Scientist: The target is a YdhG-like domain-containing protein from Bacillales.
Target sequence: MHPVKDPQVDEFIERLENPVQDIVSELRTLVFEAYPEMDEGFKWDKPSYAKEGLVCYMQTAKGHVNFGFYRGAELRDESNLLEGDGKKMRHVRLNRTDEIKSDELKLLIWDAVELNRK
Starting antibody, heavy-chain and light-chain variable domains, each numbered sequentially: VH: QVQLQQSAAELARPGASVKMSCKASGYTYDSFEFHWVKQRPGQGLEWIGYITSDGRFLEYNQNFKDKTTLTADKSSSTAYMQLNSLTSEDSAVYYCARNGKGGELAYWGQGTLVTVSA VL: DIVLTQSPASLAVSLGQRATISCRASESVRNDFGDQLNWFQQTPGQPPKLLIYGASNLASGVPARFSGSGSGTDFSLNIHPMEEDDTAMYFCQQLDPSSQTFGGGTKLEIK

Predicted starting complex, target first:
């Protein structure tokens, strides 16, 4: 199975400045490494990912990226990576690419997909 | 200028199905969401769900999950909603709406009146 | 689901005066994307028209006499000065990505 990438996300990434550009690019790769059949889109002016429901998003700001989960409050988050105080959404704040905990995030992505399947 | 043109009014018997359409034109993005909203005469608005213009993302209001089927045809910029197993409770105007960049329902079709008559 | 309660159900306001419509949510509508509360106007026989999004942002083409305020659970739509064309139903809406709800509506008319 190979990923289907959304051209709007390509253009979004091209216009970003570093370190945000590098963070988003690595997160995008990570999402598809965790789940190759993930559906990529561009929603709410940001990259958004779904599989049988909403999974995760990338919210960019000056100097950082929030890698978010639409149903984050329902995730076990055994590594305590998630922050936020909304009813459903949680995110990981990333200021540099070396803060990306790939294995832990892949597990969260997989768990978020499985949450939509229950 | 974004415009949404909906199909003509439907008259149906209980137990039948109807399929209505919503065609978008003048849009500013390659990918956007078609939302569907029900309004019974003299009553408020009920969100049914959405589907993206490419058909990759969709969500249903749980109350409409078994009543409705949403589809989209990317090549014609048209979304469809099928209502199944019609009852008098399904008699309403059904609006389609399209999101703006922030997810807000900025553009609305003229509505399709469905009348279910024994 | 988040329940939106609008008040008053009906309001009559003199031309040129201020109309204020309230929307209270049963729980906070704030998420990572901000306060997810919109306002719509609907005249008889017409589709809803977006007035305000994200609690306080004026939608394109909407006159500046419309404004929105509030956060969390308590929101208001303000119309000043009231004009004849403002006679309509007004609805608030919350936008959870997986579930959206509308308030019951407020009928606004000229006194």
């Amino acid at each position: 199975m190979h990923p289907v990438k959304d051209p709007q996300v390509d253009e979004f990434i091209e216009r970003l400045e570093n370190p945000v550009q590098d963070i988003v690019s690595e997160l995008r790769t990570l999402v598809f490494e965790a789940y190759p059949e993930m559906d990529e889109g561009f929603k709410w002016d940001k990259p958004s990912y779904a599989k049988e429901g909403l999974v995760c998003y990338m919210q960019t700001a000056k100097g950082h990226v929030n890698f978010g989960f639409y149903r984050g409050a329902e995730l076990r988050d055994e590594s305590n990576l998630l922050e936020g105080d909304g009813k459903k959404m949680r995110h990981v704040r990333l200021n540099r690419t070396d803060e990306i905990k790939s294995d832990e995030l892949k597990l969260l992505i997989w768990d978020a997909v499985e949450l939509n399947r229950k | 200028q974004v415009q949404l043109q909906q199909s003509a009014a439907e008259l149906a018997r209980p137990g039948a199905s109807v399929k209505m359409s919503c065609k978008a034109s003048g849009y500013t993005y390659d990918s956007f969401e078609f939302h569907w909203v029900k309004q019974r005469p003299g009553q408020g608005l009920e969100w049914i769900g959405y589907i993206t213009s490419d058909g990759r993302f969709l969500e249903y209001n749980q109350n409409f999950k078994d009543k409705t089927t949403l589809t989209a045809d990317k090549s014609s910029s048209t979304a469809y909603m099928q209502l199944n197993s019609l009852t008098s409770e399904d008699s309403a105007v059904y609006y389609c709406a399209r999101n703006g960049k922030g997810g807000e329902l900025a553009y609305w079709g003229q509505g399709t009146l469905v009348t279910v008559s024994a | 689901d988040i329940v939106l309660t609008q008040s008053p159900a009906s309001l009559a306001v003199s031309l040129g005066q201020r109309a204020t419509i309230s929307c209270r949510a049963s729980e906070s509508v704030r998420n990572d994307f901000g306060d997810q509360l919109n306002w719509f106007q609907q005249t008889p026989g017409q589709p809803p028209k977006l007035l305000i999004y994200g609690a306080s942002n004026l939608a394109s083409g909407v006159p500046a006499r419309f404004s929105g305020s509030g956060s969390g659970t308590d929101f208001s739509l303000n119309i000043h000065p009231m004009e004849e064309d403002d006679t309509a139903m007004y609805f608030c809406q919350q936008l959870d990505p997986s579930s959206q709800t509308f308030g019951g509506g407020t009928k606004l008319e000229i006194k």
The structures and the effects here are computed, not measured: each effect comes from comparing how a structure prediction model rates the interfaces.

Scientist: How would you describe the impact on binding of two light-chain replacements made together, Asp96 to Glu and Pro97 to Phe?

Colleague: Negative, most likely, so the starting design remains the incumbent. Its light-chain Asp96 forms a salt bridge with the target's Lys88, whereas Glu96 only grazes Lys87 and Lys88. Phe97 keeps Pro97's contacts with the target's Tyr70 and Met89 but trades Trp44 for Leu54. The weakened charge pairing may matter, though the two replacements can't be separated.

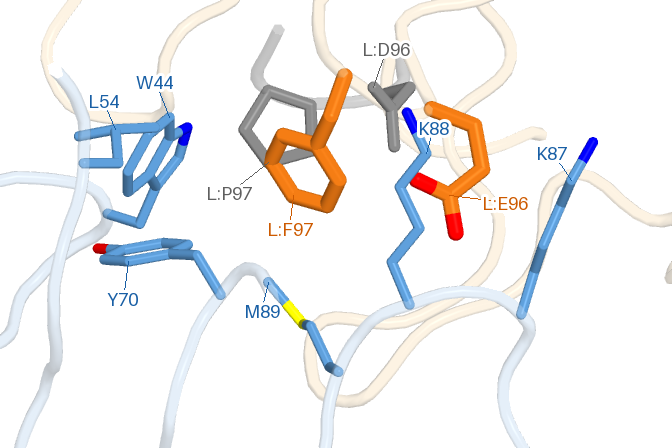
Light-chain Asp96 to Glu and Pro97 to Phe, with the old side chains gray, the new ones orange, and the target's Trp44, Leu54, Tyr70, Lys87, Lys88 and Met89 blue. Dashes in these pictures mark polar contacts in a single prediction; the text goes by what most predictions agree on, which may be fewer bonds.

Scientist: What is the net effect on binding when the incumbent takes light-chain Arg30 to Tyr and Leu95 to Asn?

Colleague: A net gain, by prediction, and this mutant becomes the incumbent. Arg30 only brushes the target's Gly86. Tyr30 lies lightly against Asp85, Gly86 and Lys87, and Asn95 now skims Trp44, which Leu95 did not steadily reach. Removing a positive charge near the target's Lys87 may help, but the pair shares the credit.

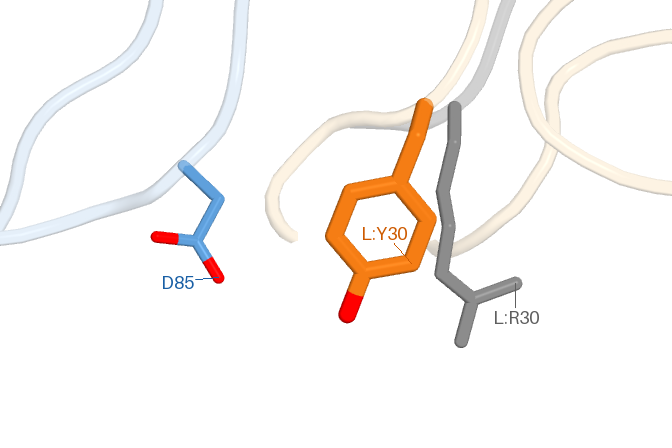
Light-chain Arg30 to Tyr, with the target's Asp85.

Scientist: Claim: the mutant with heavy-chain Ser31 to Gly and Phe57 to Leu binds the target about as well as the incumbent. True or false?

Colleague: True, about equally, as far as the model can tell; the incumbent stays. Gly31 keeps the hydrogen bond from its backbone to the target's Gln8. Phe57 spreads over a patch from Asp39 to Leu54, while the smaller Leu57 holds only Asp39, Gly41 and Ser48. New contacts elsewhere, including a hydrogen bond from heavy-chain Asp54 to Gln8, may offset that loss.

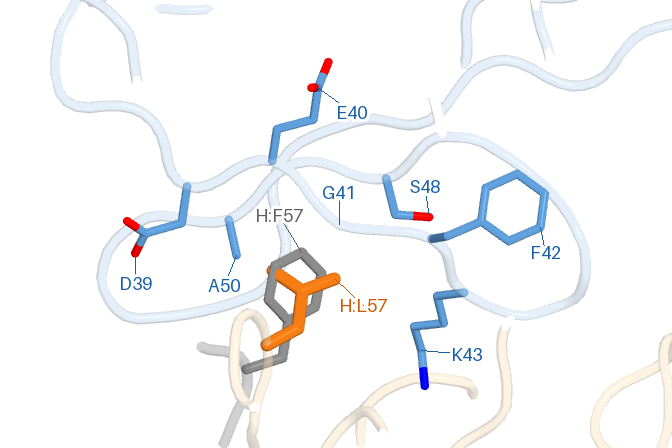
Heavy-chain Phe57 to Leu, with the target's Asp39, Glu40, Gly41, Phe42, Lys43, Ser48 and Ala50.

Scientist: Do light-chain Phe33 to Pro and Pro97 to Ser make this binder stickier to the target?

Colleague: No, far less sticky in the prediction, and the incumbent stays. Phe33 sits among the target's Trp44, Lys46, Tyr57, Gln59, Tyr70 and Met89, and Pro97 lies beside it on Trp44, Tyr70 and Met89. The model can't place either new residue reliably, so there are no new contacts to interpret. Both replacements remove nonpolar bulk, a plausible cause, but their shares are unknown.

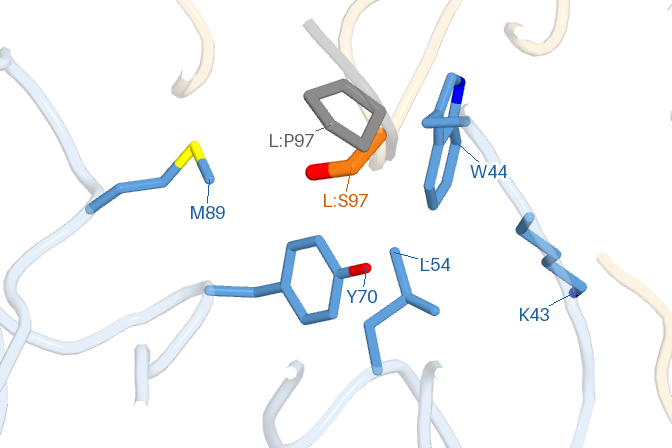
Light-chain Pro97 to Ser, with the target's Lys43, Trp44, Leu54, Tyr70 and Met89.

Scientist: Could you give me your verdict on light-chain Phe33 to His alone: a help, a hindrance, or neither for binding?

Colleague: A hindrance, and a large one, the model predicts; the incumbent stays. His33 still touches the target's Lys46, Tyr57 and Met89 but loses Trp44, Gln59 and Tyr70. Histidine is aromatic too, but smaller and more polar, so it probably suits this largely nonpolar pocket less well. With no second replacement, the effect belongs to position 33.

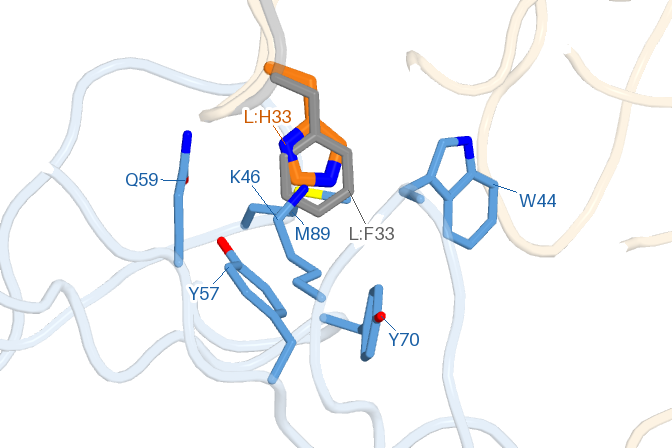
Light-chain Phe33 to His, with the target's Trp44, Lys46, Tyr57, Gln59, Tyr70 and Met89.

Scientist: How would you describe the impact of light-chain Ser28 to Val with Pro97 to Gln?

Colleague: Negative, most likely, so the incumbent stays. Position 28 has no steady contact with the target before or after. Gln97 keeps the target's Tyr70 and Met89 but loses Trp44, perhaps because a polar side chain suits that aromatic surface less well. Light-chain Glu27 also loses its contact with Lys87, so position 97 may not be the whole story.

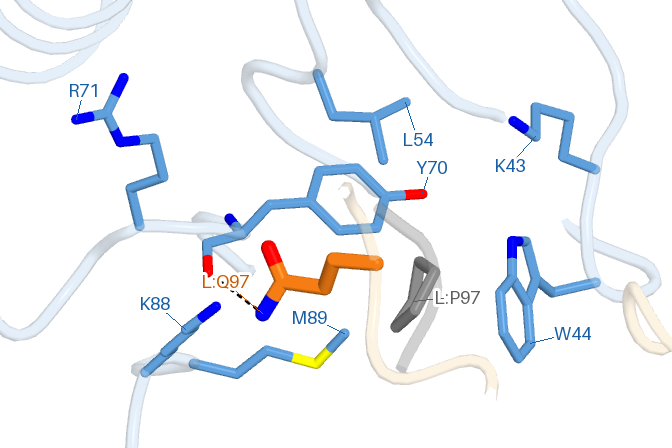
Light-chain Pro97 to Gln, with the target's Lys43, Trp44, Leu54, Tyr70, Arg71, Lys88 and Met89.

Scientist: What is the net effect when the incumbent takes heavy-chain Ser31 to Glu and Phe57 to Thr?

Colleague: A net loss in predicted binding; the incumbent stays. Glu31 gives up the backbone hydrogen bond to the target's Gln8 and only skims Asp6 and Gln8. Thr57 keeps just a light touch on Asp39 and Ala50, where Phe57 covers a broad patch. Lost side-chain bulk at 57 and a negative charge near Asp6 could both contribute.

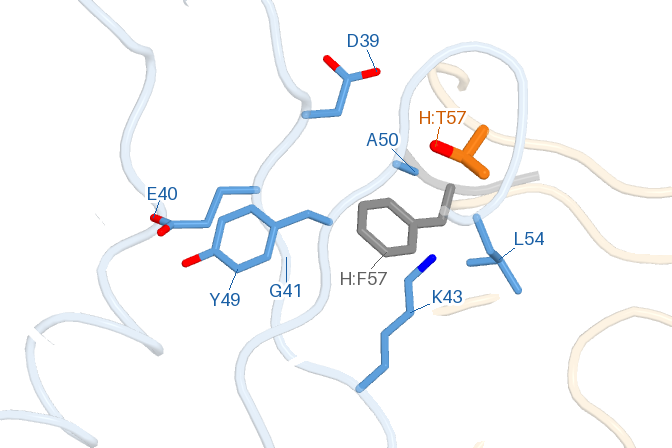
Heavy-chain Phe57 to Thr, with the target's Asp39, Glu40, Gly41, Lys43, Tyr49, Ala50 and Leu54.

Scientist: Claim: the mutant with heavy-chain Phe57 to Arg and light-chain Asp32 to Asn binds about as well as the incumbent. True or false?

Colleague: False; it is predicted to bind far worse, and the incumbent stays. Arg57 keeps Ala50 but brings a positive charge close to the target's Lys43, which probably repels it. Asn32 keeps its hydrogen bond to Tyr57 but loses the one Asp32 makes to His91. The damage can't be divided between the two chains.

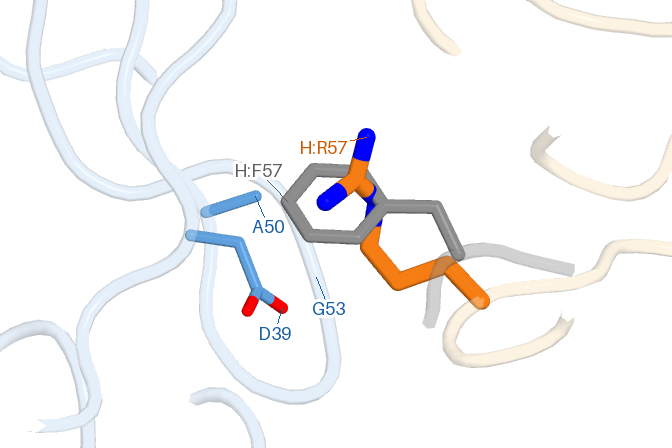
Heavy-chain Phe57 to Arg, the old binder laid onto the new pose, with the target's Asp39, Ala50 and Gly53.

Scientist: Does heavy-chain Arg56 to Lys make this binder stickier to the target?

Colleague: Yes, stickier, according to the prediction, and this mutant is the new incumbent. Both side chains hydrogen-bond to the backbone of the target's Glu40, but Lys56 also forms a salt bridge with Asp6. That added charge pairing is the likely reason. It comes despite the loss of a backbone hydrogen bond from light-chain Asp32 to Gln59.

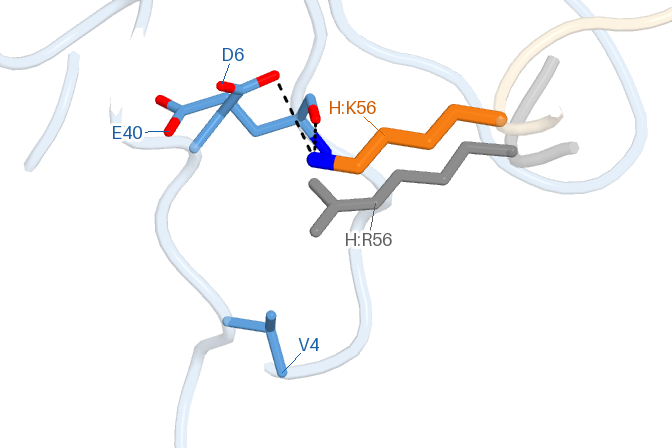
Heavy-chain Arg56 to Lys, with the target's Val4, Asp6 and Glu40.

Scientist: And your verdict on heavy-chain Ser53 to Asn with light-chain Ser99 to Thr: a help, a hindrance, or neither?

Colleague: A help, by the model's estimate, so both replacements carry forward in a new incumbent. The contacts don't explain why. Asn53, like Ser53, has no steady contact with the target, and Thr99 merely grazes Lys88.

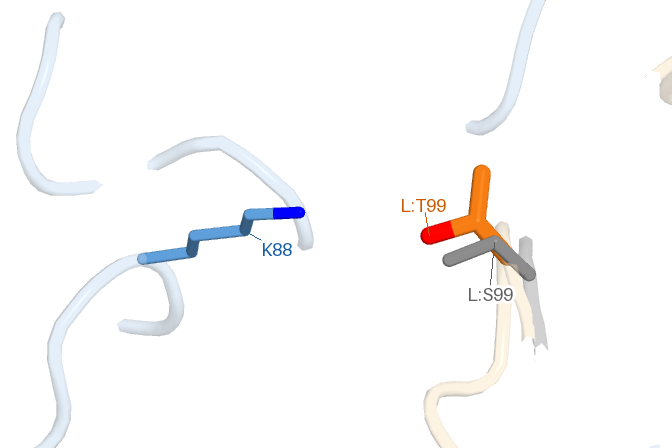
Light-chain Ser99 to Thr, with the target's Lys88.

Scientist: How would you describe the impact of heavy-chain Ala106 to Pro?

Colleague: Negligible, most likely; the incumbent stays. Neither residue steadily touches the target. Heavy-chain Lys101 loses side-chain contact with Asp45, and light-chain Asn95 loses Trp44, yet the predicted binding hardly moves.

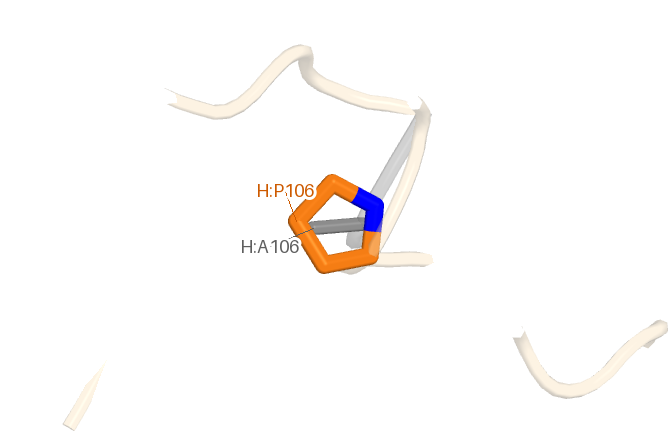
Heavy-chain Ala106 to Pro, with no target residue close enough to be drawn.

Scientist: What is the net effect of heavy-chain Gly55 to Ser together with light-chain Gln100 to Ser?

Colleague: No net effect is predicted, and the incumbent stays. Both positions lack steady target contact before and after. Nearby, heavy-chain Phe57 swaps the target's Asp39 for Leu54, a small rearrangement that fits an even result.

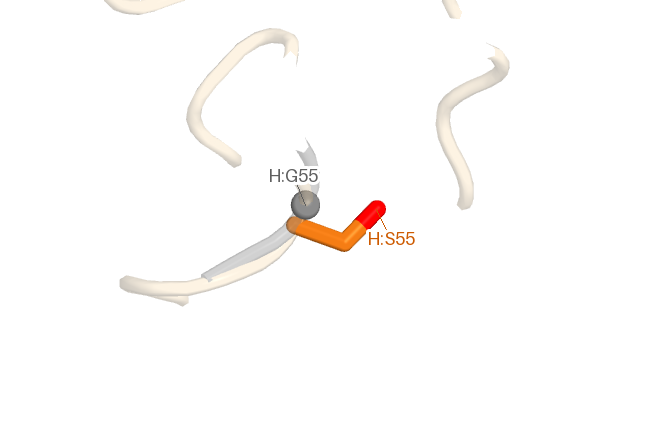
Heavy-chain Gly55 to Ser, with no target residue close enough to be drawn.

Scientist: Claim: the mutant with light-chain Asn31 to Val and Asp32 to Ser matches the incumbent. True or false?

Colleague: False; the mutant is expected to bind worse, so the incumbent stays. Val31 keeps Asn31's contact with the target's Met89. Ser32 keeps the hydrogen bond to Tyr57 but loses the one to His91, along with the contacts on Met89 and His91. Serine is smaller and uncharged, which probably leaves it less to offer here.

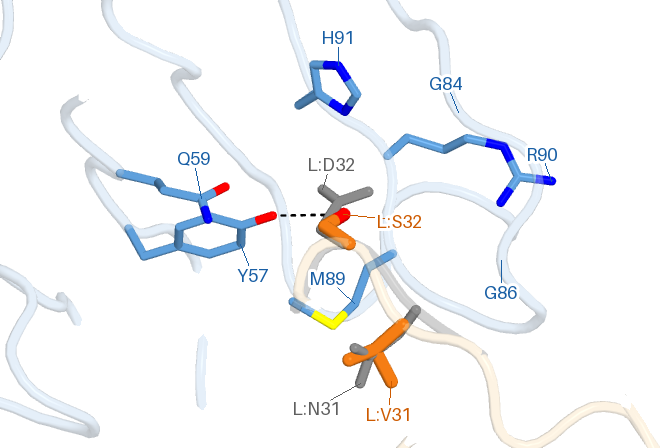
Light-chain Asn31 to Val and Asp32 to Ser, with the target's Tyr57, Gln59, Gly84, Gly86, Met89, Arg90 and His91.

Scientist: Does light-chain Asp35 to Glu make the binder stickier?

Colleague: No, about equally sticky in the prediction; the incumbent stays. Position 35 has no steady contact with the target either way, and the replacement keeps the negative charge. Heavy-chain Phe57 loses Asp39 and Tyr49, without a visible penalty.

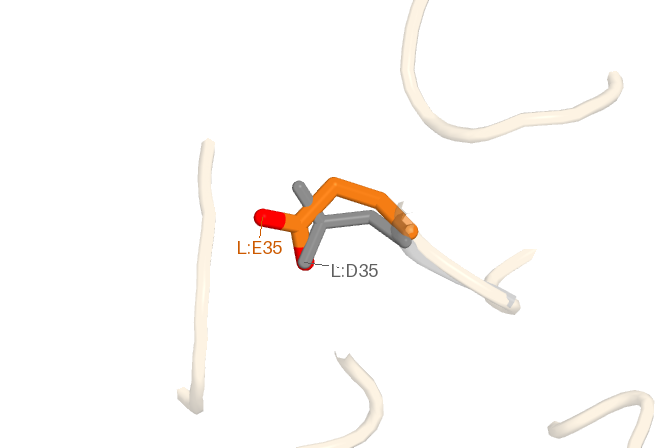
Light-chain Asp35 to Glu, with no target residue close enough to be drawn.

Scientist: Your verdict on heavy-chain Lys56 to Thr with Asn99 to Leu: a help, a hindrance, or neither?

Colleague: A hindrance, predicted to be large; the incumbent stays. Thr56 loses both the salt bridge to the target's Asp6 and the hydrogen bond to Glu40's backbone, leaving a faint touch on Asp39. Leu99 gains firmer contact with Trp44. Losing the positive charge at 56 probably hurts, but position 99 may share the blame.

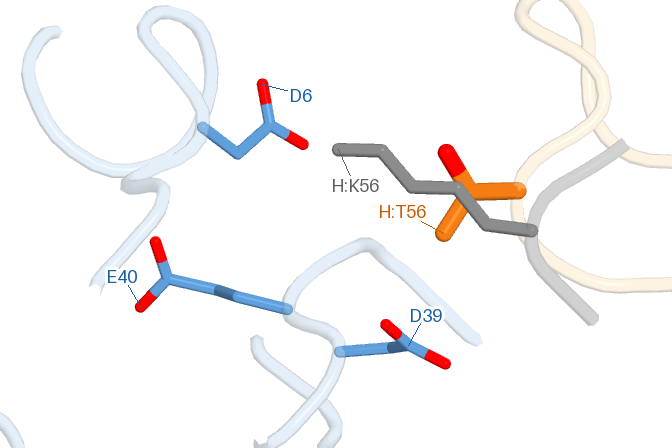
Heavy-chain Lys56 to Thr, with the target's Asp6, Asp39 and Glu40.

Scientist: How would you describe the impact of heavy-chain Gly103 to Asp with light-chain Pro97 to Leu?

Colleague: Strongly negative, most likely, so the incumbent stays. Leu97 keeps the target's Trp44, Tyr70 and Met89 but loses the hydrogen bond from Pro97's backbone to Lys43. Asp103 actually sits more firmly on Trp44 than Gly103 does. These contacts don't fully explain so large a drop.

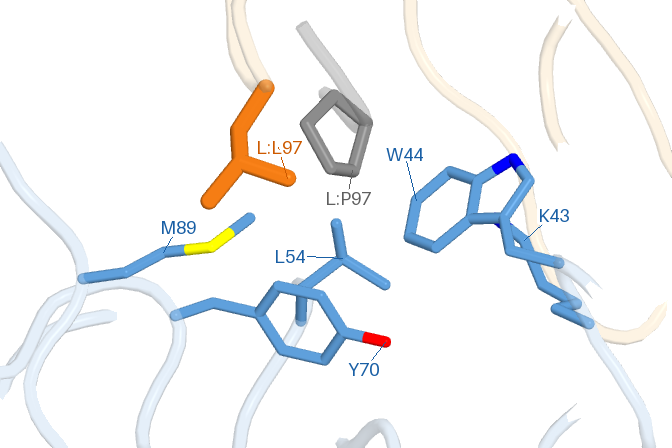
Light-chain Pro97 to Leu, with the target's Lys43, Trp44, Leu54, Tyr70 and Met89.

Scientist: What is the net effect of heavy-chain Lys101 to Met with light-chain Asn95 to Phe?

Colleague: A large net loss in predicted binding; the incumbent stays. Met101 keeps the backbone-to-backbone hydrogen bond with the target's Asp45 but loses the side-chain contact there. Phe95 still rests on Trp44. Removing a positive charge beside Asp45 is a plausible cause, though heavy-chain Ser31 and Glu33 also lose hydrogen bonds, to Phe42's backbone and to Trp44.

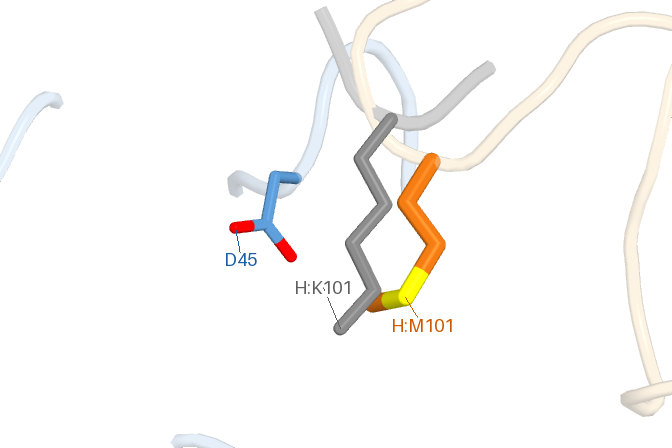
Heavy-chain Lys101 to Met, with the target's Asp45.

Scientist: So which design stands at the end?

Colleague: The incumbent with heavy-chain Asn53 and Lys56 and light-chain Tyr30, Asn95 and Thr99. It is predicted to bind far better than the starting design.
Best design, heavy-chain and light-chain: VH: QVQLQQSAAELARPGASVKMSCKASGYTYDSFEFHWVKQRPGQGLEWIGYITNDGKFLEYNQNFKDKTTLTADKSSSTAYMQLNSLTSEDSAVYYCARNGKGGELAYWGQGTLVTVSA VL: DIVLTQSPASLAVSLGQRATISCRASESVYNDFGDQLNWFQQTPGQPPKLLIYGASNLASGVPARFSGSGSGTDFSLNIHPMEEDDTAMYFCQQNDPSTQTFGGGTKLEIK

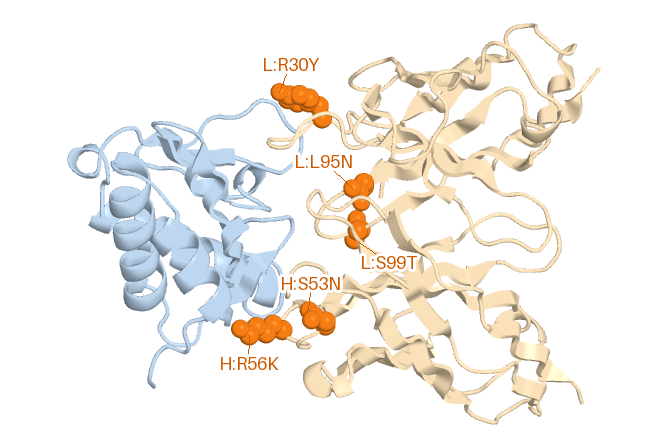
The whole complex, target pale blue and binder pale orange, with the side chains that differ from the start as orange spheres.

Scientist: What does this target want from a binder?

Colleague: The predictions favor a nonpolar light-chain core with well-placed charges around it. Light-chain position 33 wants a large, nonpolar aromatic: His alone is far worse, and Pro fails in company. Beside it, Pro97 is best kept, since Phe, Ser, Gln and Leu all accompany losses, though always with a second replacement.

On the heavy chain, position 57 wants nonpolar bulk. Leu roughly holds level alongside Gly31, while Thr and Arg appear in losing pairs, and Arg also crowds the target's Lys43. Position 56 wants Lys, which reaches Asp6 and beats Arg on its own; the uncharged Thr appears in a much weaker pair.

Elsewhere, the charge should oppose the target's. Light-chain Asp32 serves Tyr57 and His91, and both Asn and Ser come with losses. Heavy-chain Lys101 beside Asp45 looks worth keeping, and so does heavy-chain Glu33, which pairs with Lys43 but is never replaced. Near Lys87 and Lys88, Tyr30 looks preferable to Arg, with Asn95 sharing that credit.

What to avoid is polar or shrunken side chains in the core, positive charge near Lys43, and the loss of the positive charge facing Asp6. Positions without steady contact, such as heavy-chain 106 and light-chain 35, tolerate the replacements tried there.